# A nanobody against a DUF4878 domain-containing protein

The surface this nanobody covers is largely helical, mixing hydrophobic and charged side chains, with loops and a strand also contributing. It belongs to a DUF4878 domain-containing protein from Alcaligenaceae, and the sequence shown may be a single domain.

Target sequence: MSFGFFLTACGGSSKPYEKTAIEFIEAMYNGQGDKVQKMIYIPAEELKEPGIEEMVKGKMAAAAHDAKKQADQYGGLKNVTVLESSHDESGKRADVRLALAFKNGPEGSREERVDLIKDGSTWKVNLD

Starting nanobody: QVQLVESGGGLVQAGGSLRLSCAASGSIRYVFQMGWYRQAPGKQRELVAAIPFFGLENYADSVKGRFTISRDNAKNTVYLQMNSLKPGDTAVYYCNLDPLFPIDDPDYWGQGTQVTVSS

Predicted complex (target, then binder):
């Protein structure tokens, strides 16, 4: 709770869900649509629908393409920094707030929020 | 089902500003993106601006630098700040919600809000 507010001073290490959030944003802004789509949580009930994975792949490929195009206007993504993160009591849902810096972008970098859900042993990005 | 309600349209002189709001309510789940489209009389509906769930904004060339889309996830509301308005921006502006899983959930549209820019 309050310790997340101060804990980078205590020698913090990346949480698995923080690492996943960073990888997702890096994949997005580097145009890696195949990687991005594999990181998206699809509920079991939606997986029963024929073609759902291919449809999500198409949407994510388009999003990653546009994100890379935007980043390239500023020389590309420079780095991604965790500002704060938390998880729920179950330990199966997490929220990560990130700061993005672009190589030739304005000061005061963009912020992104990534919600995550643990799907088995793997963290996925949750758009719910 | 999802309901989209636009507001903020009106009559404004060229060079003026308007801020459109789109409040989404109902069973809002797995949103891929939200956006603003516009349709002038006799023309096809065209994209103005889109904001995906994770904040990657996209704009039509004709509005870049003048319009800004933003999102308030806590309120399920998307905004369009329209500056330096021109008569050519006159149209009905529609809010759109594009779900991630479209097979069972069609795209959702608001009823539209009129924007009129006078010379």

All structures and changes in binding described here are computed, and none is measured. Residues are numbered sequentially along each chain, not by an antibody scheme. Edits are always in the binder, and each variant is built on and compared with the best design so far.

## The CDR loops and the target's helices

What do Phe32Asp, Phe53Val and Gly55Arg do to the starting design?

Result: The predicted effect is negative. In CDR1, Phe32 lies against target Lys59, Met60 and Ala63, whereas aspartate only grazes Met60. In CDR2, Val53 loses the contact with target Leu127. Arg55 keeps the backbone hydrogen bond to target Arg110 and reaches Ala63 and Ala67, but this apparently does not offset the lost aromatic packing.

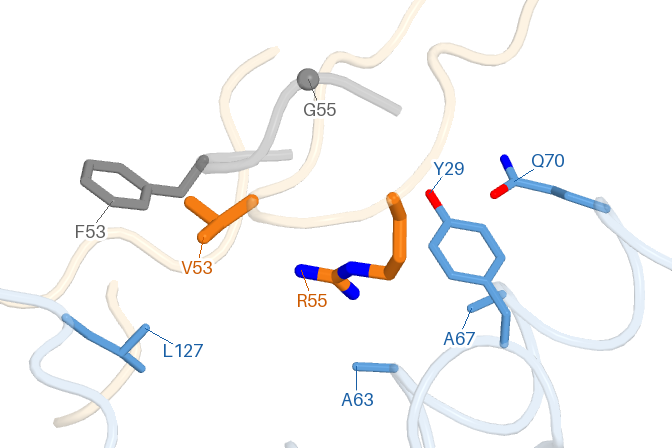
Gly55Arg and Phe53Val near target Ala63, Ala67 and Leu127, with the old binder laid onto the new pose, old side chains gray, new ones orange and target residues blue. In every panel, a dashed line is a polar contact in that particular model; the text follows the consensus of the predictions, so the two can differ.

How does the design respond to Phe32Ser, Gly55Lys and Phe101Gln?

Result: The combination is predicted to be severely damaging, and no reliable pose emerges. In the starting design, Phe101 of CDR3 sits among target Ile42, Pro43, Glu46, Ile52 and Val56. Polar glutamine plausibly suits this mostly hydrophobic patch poorly, although the other edits may contribute.

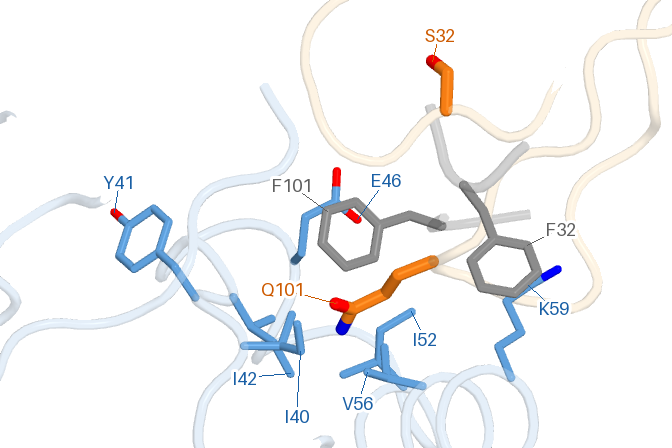
Phe101Gln and Phe32Ser laid onto the earlier pose, with target Ile42, Ile52, Val56 and Lys59.

What follows from Tyr30Leu, Pro99Arg and Phe101Met?

Result: These edits are predicted to be deleterious. Position 30 trades target Pro43 and Asp128 for Glu46, and Arg99 gains a backbone hydrogen bond to target Lys59. Met101 merely brushes target Glu46, Ile52 and Met55, suggesting that a flexible hydrophobic chain need not fill the space as a ring does.

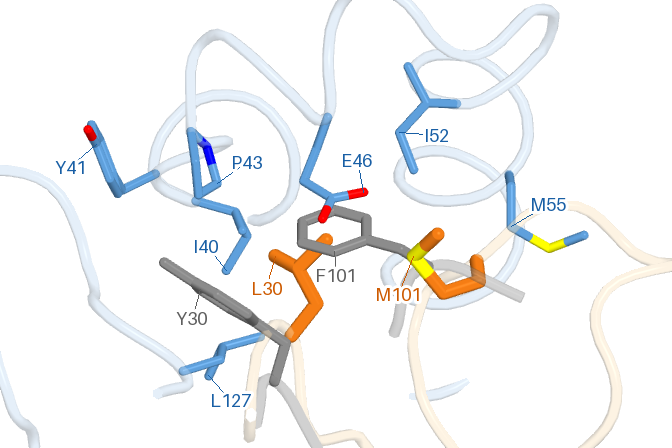
Phe101Met and Tyr30Leu beside target Pro43, Glu46, Ile52 and Met55.

How do Phe32Asn, Leu56Asn and Leu100Gly fare?

Result: The predicted effect is strongly negative, with no dependable model of the complex. Binder Leu56 normally rests on target Tyr29 and Ala67, and Leu100 on target Val56. Together with the loss of Phe32, the edits strip hydrophobic surface from every CDR, a likely cause.

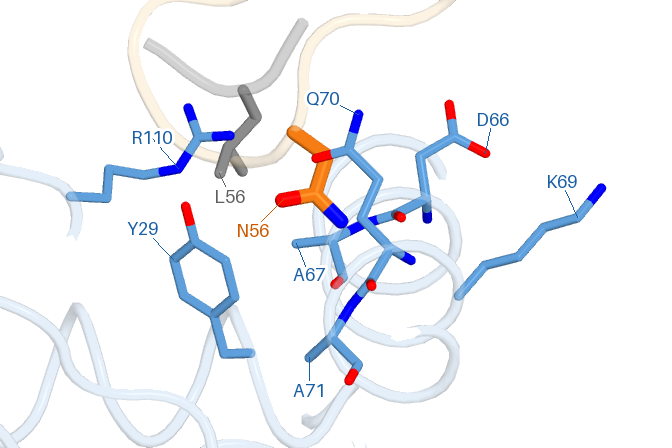
Leu56Asn laid onto the earlier pose, near target Tyr29, Ala67 and Gln70.

## CDR2 and its neighboring loops

What happens with Arg29Lys, Phe54Leu and Asp104Leu?

Result: This set is predicted to be highly damaging. Beforehand, Arg29 forms a salt bridge with target Asp128, Phe54 contacts target Phe24, Met28 and Ala63, and Asp104 lies near the similarly charged target Glu49. The variant cannot be placed with confidence, so the cause remains unclear.

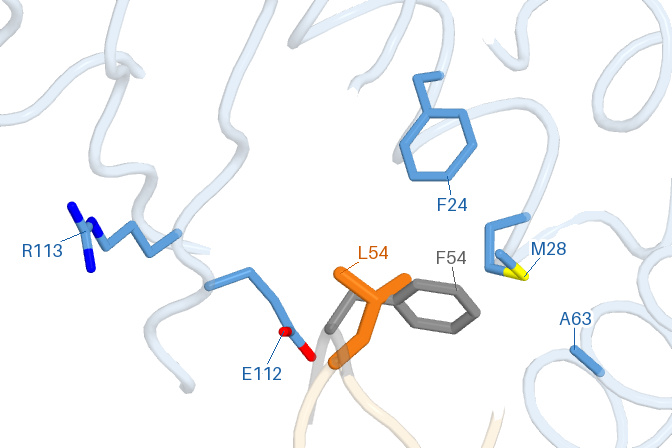
Phe54Leu with target Phe24, Met28, Ala63 and Glu112.

What is the effect of Tyr30Asn, Phe54Leu and Asn58Leu?

Result: The variant is predicted to be beneficial and becomes the best design so far. Leu54 retains target Phe24 and Met28 and exchanges Ala63 for Glu112, while neighboring Phe53 gains target Phe24 and Met60. The smaller leucine may give that ring room. Asn30 stays against target Asp128, and Leu58 makes only glancing contact. Phe54Leu therefore cannot by itself explain the previous outcome.

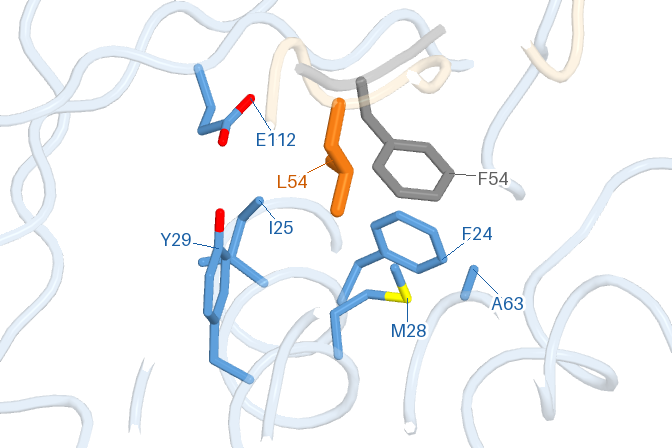
Phe54Leu among target Phe24, Met28, Tyr29 and Glu112.

Where do Pro52Asp, Leu58Asn and Phe101Leu lead?

Result: The predicted effect is positive, and all three edits are carried forward. The restored Asn58 hydrogen-bonds to target Asp66, and backbone hydrogen bonds appear from Asn30 to target Asp128 and from Leu54 to target Arg110. These may outweigh two apparent costs: Asp52 brings a negative charge near target Asp66, and Leu101 keeps target Ile42, Glu46 and Ile52 but loses Pro43 and Val56.

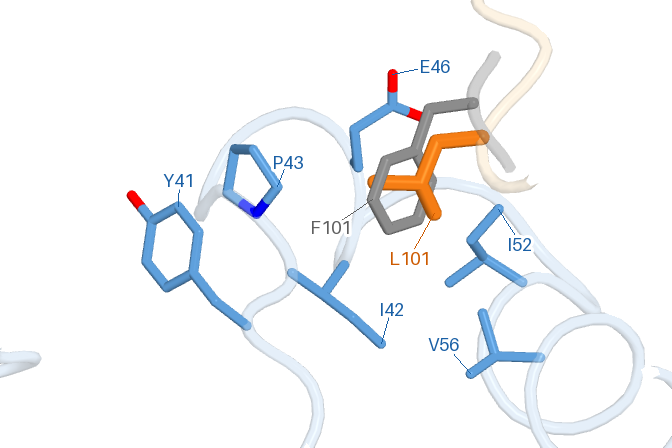
Phe101Leu beside target Ile42, Pro43, Ile52 and Val56.

How does this design take Arg29Lys, Asn30Ser and Phe53Val?

Result: The edits are predicted to be damaging. Lys29 finds a salt bridge with target Glu46, but Ser30 lacks the backbone hydrogen bond to target Asp128. Phe53 spans target Phe24, Met28, Met60 and Leu127, of which valine reaches only Leu127. It is probably too short for this broad hydrophobic surface.

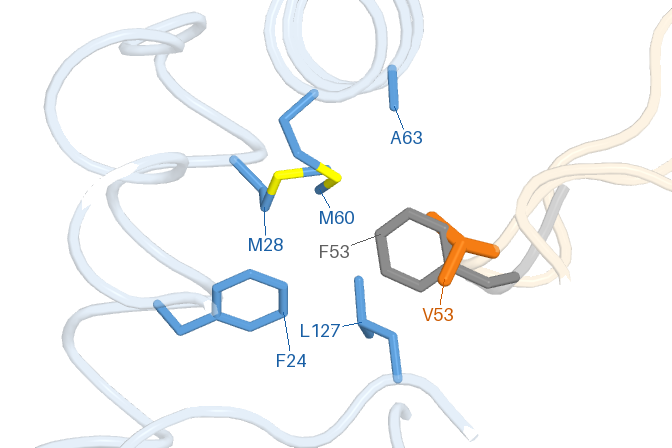
Phe53Val with target Phe24, Met28, Met60 and Leu127.

## The CDR3 tip and the helical face

What comes of Leu56Ile, Leu101Phe and Pro102Leu?

Result: The combination is predicted to be advantageous, making this the best design so far. Binder Ile56 keeps target Ala67 and Gln70 and swaps Arg110 for Tyr29 and Asp66. The returning Phe101 recovers target Pro43 and Val56. Leu102 touches target Met55 more lightly than proline does, while Leu100 gains a backbone hydrogen bond to target Lys59. Fuller packing at 56 and 101 is a plausible explanation.

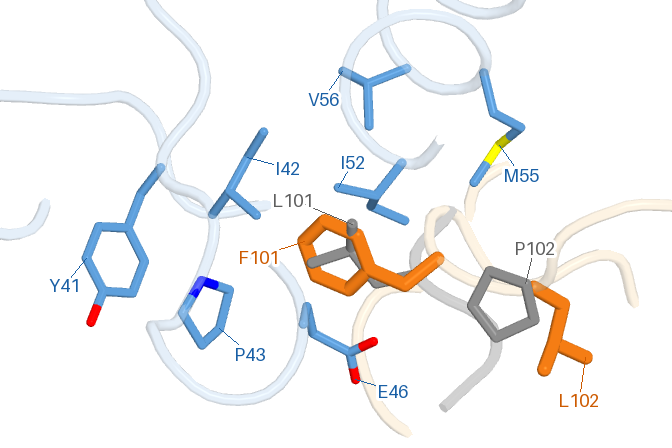
Leu101Phe and Pro102Leu near target Pro43, Ile52, Met55 and Val56.

How do Phe32Ala, Ile56Thr and Asn58Gly affect binding?

Result: The predicted effect is sharply negative, and the pose is unresolved. Alanine removes the ring beside target Met60, threonine puts a hydroxyl where isoleucine meets target Tyr29 and Ala67, and glycine has no side chain to offer target Asp66. Any of these could matter.

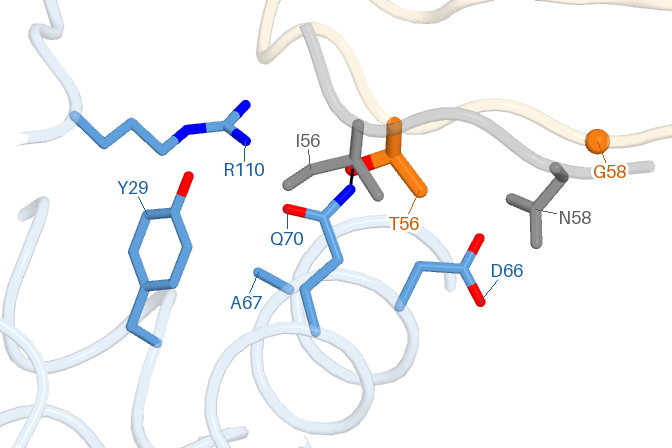
Ile56Thr and Asn58Gly with target Tyr29, Asp66, Ala67 and Gln70.

What do Phe32Leu, Phe101Ser and Ile103Arg bring?

Result: They are predicted to be deleterious. Leu32 holds target Lys59 but not Met60 or Ala63. Ser101 only skims the patch that phenylalanine fills, and position 103 gives up packing on target Ile52 and Met55 for faint contact with Glu46 and Glu49. A new salt bridge from Arg29 to target Glu46 seems insufficient compensation.

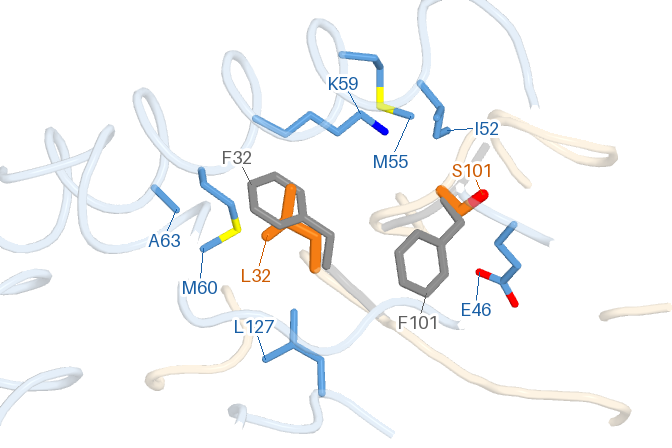
Phe101Ser and Phe32Leu near target Glu46, Ile52, Lys59 and Met60.

What is the outcome of Phe53Gln, Ile56Val and Pro99Val?

Result: The variant is predicted to be very damaging and yields no trustworthy pose. Glutamine places a polar amide where Phe53 meets target Phe24, Met28, Met60 and Leu127, a likely mismatch. Valine also shortens position 56, and replacing Pro99 may loosen the backbone that hydrogen-bonds to target Lys59.

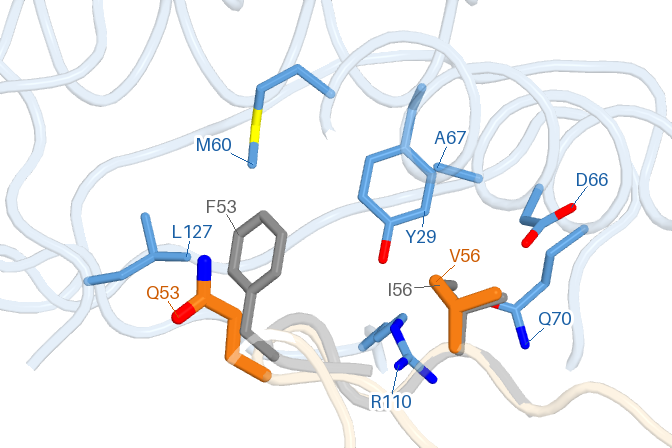
Ile56Val and Phe53Gln laid onto the earlier pose, with target Tyr29, Met60, Ala67 and Leu127.

How does the interface respond to Phe32Leu, Asp52Ser and Leu100Phe?

Result: The predicted effect is strongly negative. Ser52 removes the like-charge pairing with target Asp66. Phe100 adds target Ile40 and Met60 to leucine's contacts with Val56, Lys59 and Leu127, but loses the backbone hydrogen bond to Lys59. Positions 32 and 53 both lose target Met60. The larger ring may crowd its neighbors, though the contacts do not fully explain so large a drop.

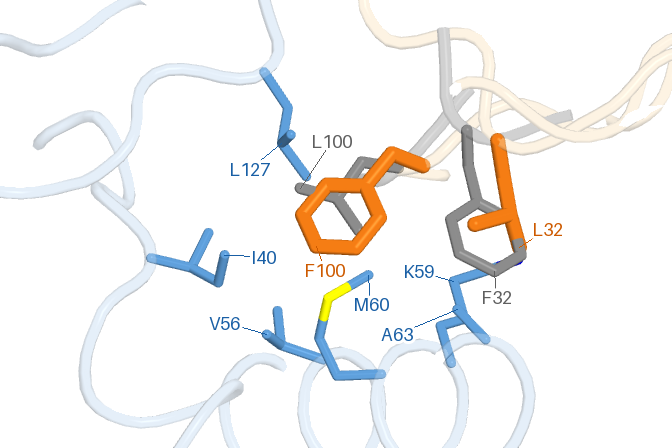
Leu100Phe and Phe32Leu among target Ile40, Val56, Lys59 and Met60.

What happens with Asn30Trp, Phe32Leu and Leu100Asp?

Result: The set is predicted to be severely deleterious, leaving the binder's position uncertain. Aspartate brings charge to a site where leucine contacts hydrophobic target Val56 and Leu127, which is probably costly despite nearby Lys59. Bulky tryptophan might also disturb the backbone pairing between binder residue 30 and target Leu127.

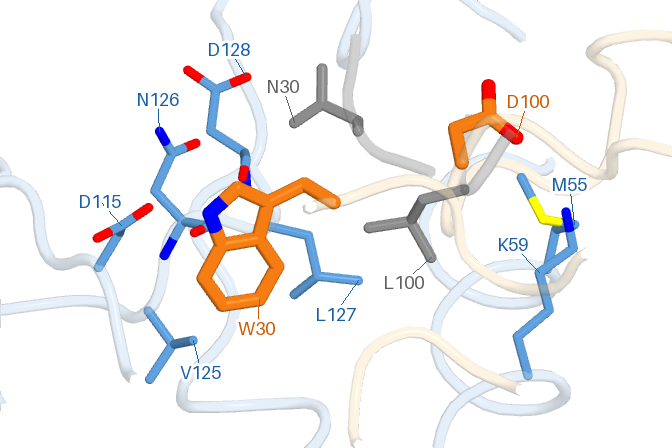
Asn30Trp and Leu100Asp laid onto the earlier pose, near target Lys59, Leu127 and Asp128.

## The rim and center of the interface

How do Arg29Lys, Pro99Asn, Ile103Pro and Pro106Asn fare?

Result: The predicted effect is positive, and the best design so far now carries all four. Like the residues they replace, Lys29 grazes target Asp128, Asn99 makes a backbone hydrogen bond to target Lys59, and Asn106 has no lasting contact. Pro103 loses target Ile52 and only brushes Met55. The contacts do not explain the gain, which might come from CDR3 shape.

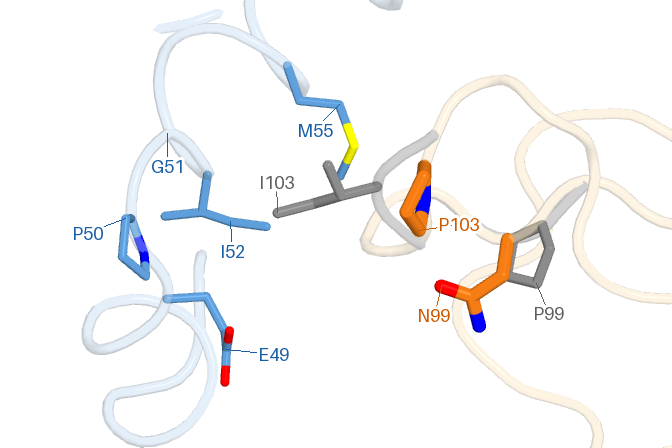
Ile103Pro and Pro99Asn with target Glu49, Ile52 and Met55.

What follows from Phe53Tyr, Leu54Val and Leu102Met?

Result: These edits are predicted to be damaging. Tyr53 keeps target Phe24 and Leu127 and gains Val125 but loses Met28 and Met60, perhaps because its hydroxyl shifts the ring. The shorter Val54 loses target Glu112. Backbone hydrogen bonds from position 54 to target Arg110 and from 102 to target Lys59 persist.

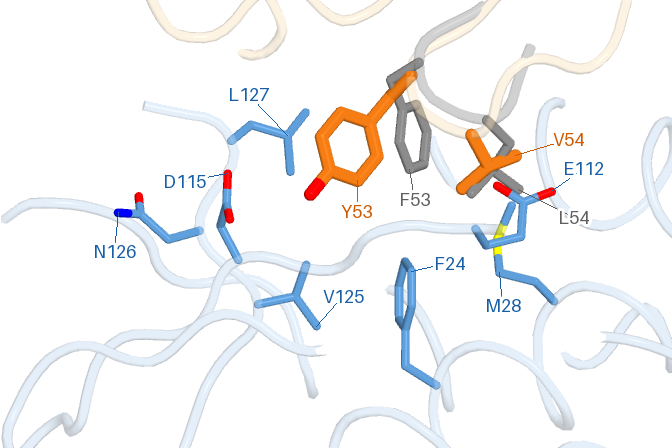
Phe53Tyr and Leu54Val near target Phe24, Met28, Glu112 and Leu127.

What do Ile28Val, Phe32Asn, Asp104Pro and Asp105Gly do?

Result: The variant is predicted to be neutral and is not carried forward. Binder positions 28, 104 and 105 have little or no target contact before or after. Asn32 only grazes target Lys59 and Met60, while Phe53 picks up target Ala63 and Asn30 pairs with the backbone of target Leu127. These gains may compensate, and the Phe32 ring appears dispensable in this setting.

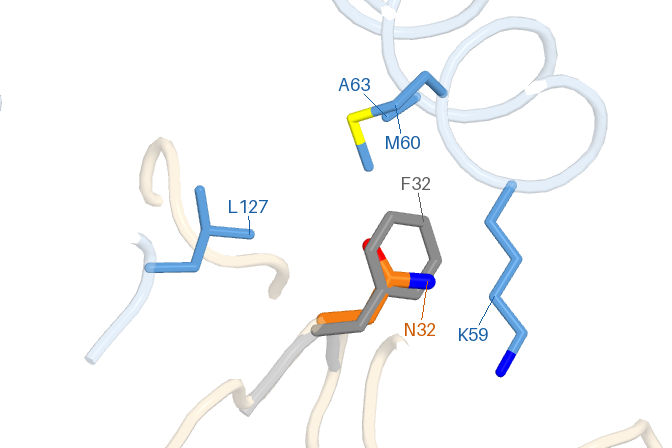
Phe32Asn beside target Lys59, Met60 and Ala63.

What is the effect of Phe32Met, Leu102Val and Asp104Glu?

Result: The edits are predicted to be tolerated, with about the same binding, and the best design so far stands. Met32 keeps target Lys59 and Met60 but not Ala63. Val102 preserves the backbone hydrogen bond to target Lys59, and Glu104 makes no stable contact. Leu100 loses target Leu127 and its own hydrogen bond to Lys59 without evident cost.

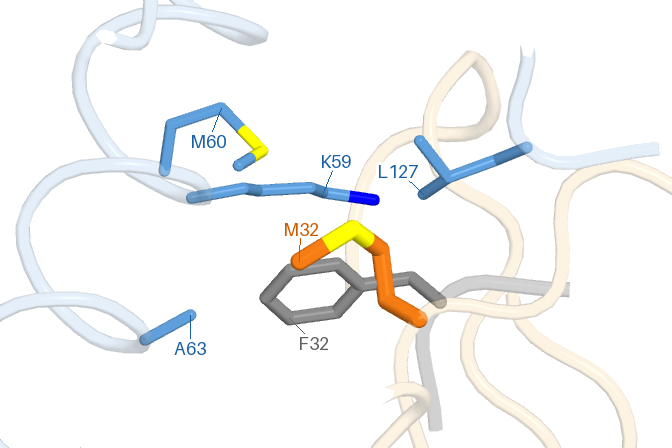
Phe32Met beside target Lys59, Met60 and Ala63.

## The whole interface

The overall best design carries Arg29Lys, Tyr30Asn, Pro52Asp, Phe54Leu, Leu56Ile, Pro99Asn, Pro102Leu, Ile103Pro and Pro106Asn. It is predicted to bind far better than the start, with a confidently modelled interface.

Final nanobody: QVQLVESGGGLVQAGGSLRLSCAASGSIKNVFQMGWYRQAPGKQRELVAAIDFLGIENYADSVKGRFTISRDNAKNTVYLQMNSLKPGDTAVYYCNLDNLFLPDDNDYWGQGTQVTVSS

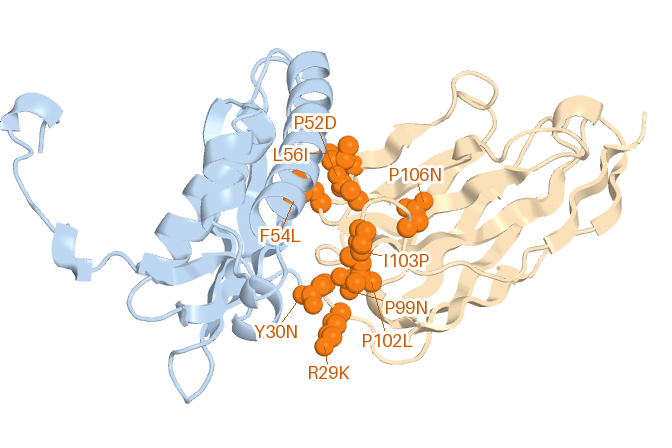
The final complex, with the target pale blue, the binder pale orange and side chains that differ from the start as orange spheres.

Because edits always come in groups, individual preferences are inferences. The predictions favor well-fitted hydrophobic side chains at the center. Phe53 covers target Phe24, Met28, Met60 and Leu127, with Leu54 alongside. Isoleucine or leucine suits binder position 56, against target Tyr29 and Ala67. Leu100 lies against target Val56, Lys59, Met60 and Leu127. Position 101 favors phenylalanine for the patch around target Ile42 and Ile52, with leucine also workable.

Polar contacts frame this center. Target Lys59 takes a salt bridge from Asp98 and backbone hydrogen bonds from positions 99, 100 and 102. Target Arg110 bonds with the backbone at 54 and 55, and target Asp66 with Asn58. Positions 32 and 102 accept some variation, and Asp52 survives despite its charge, without being shown to help.

The predictions argue against small or polar residues at 53, 56, 100 and 101, and against long, positively charged replacements for Gly55. Extra bulk also calls for caution, since the variants with Tyr53 and Phe100 both have poorer predicted binding.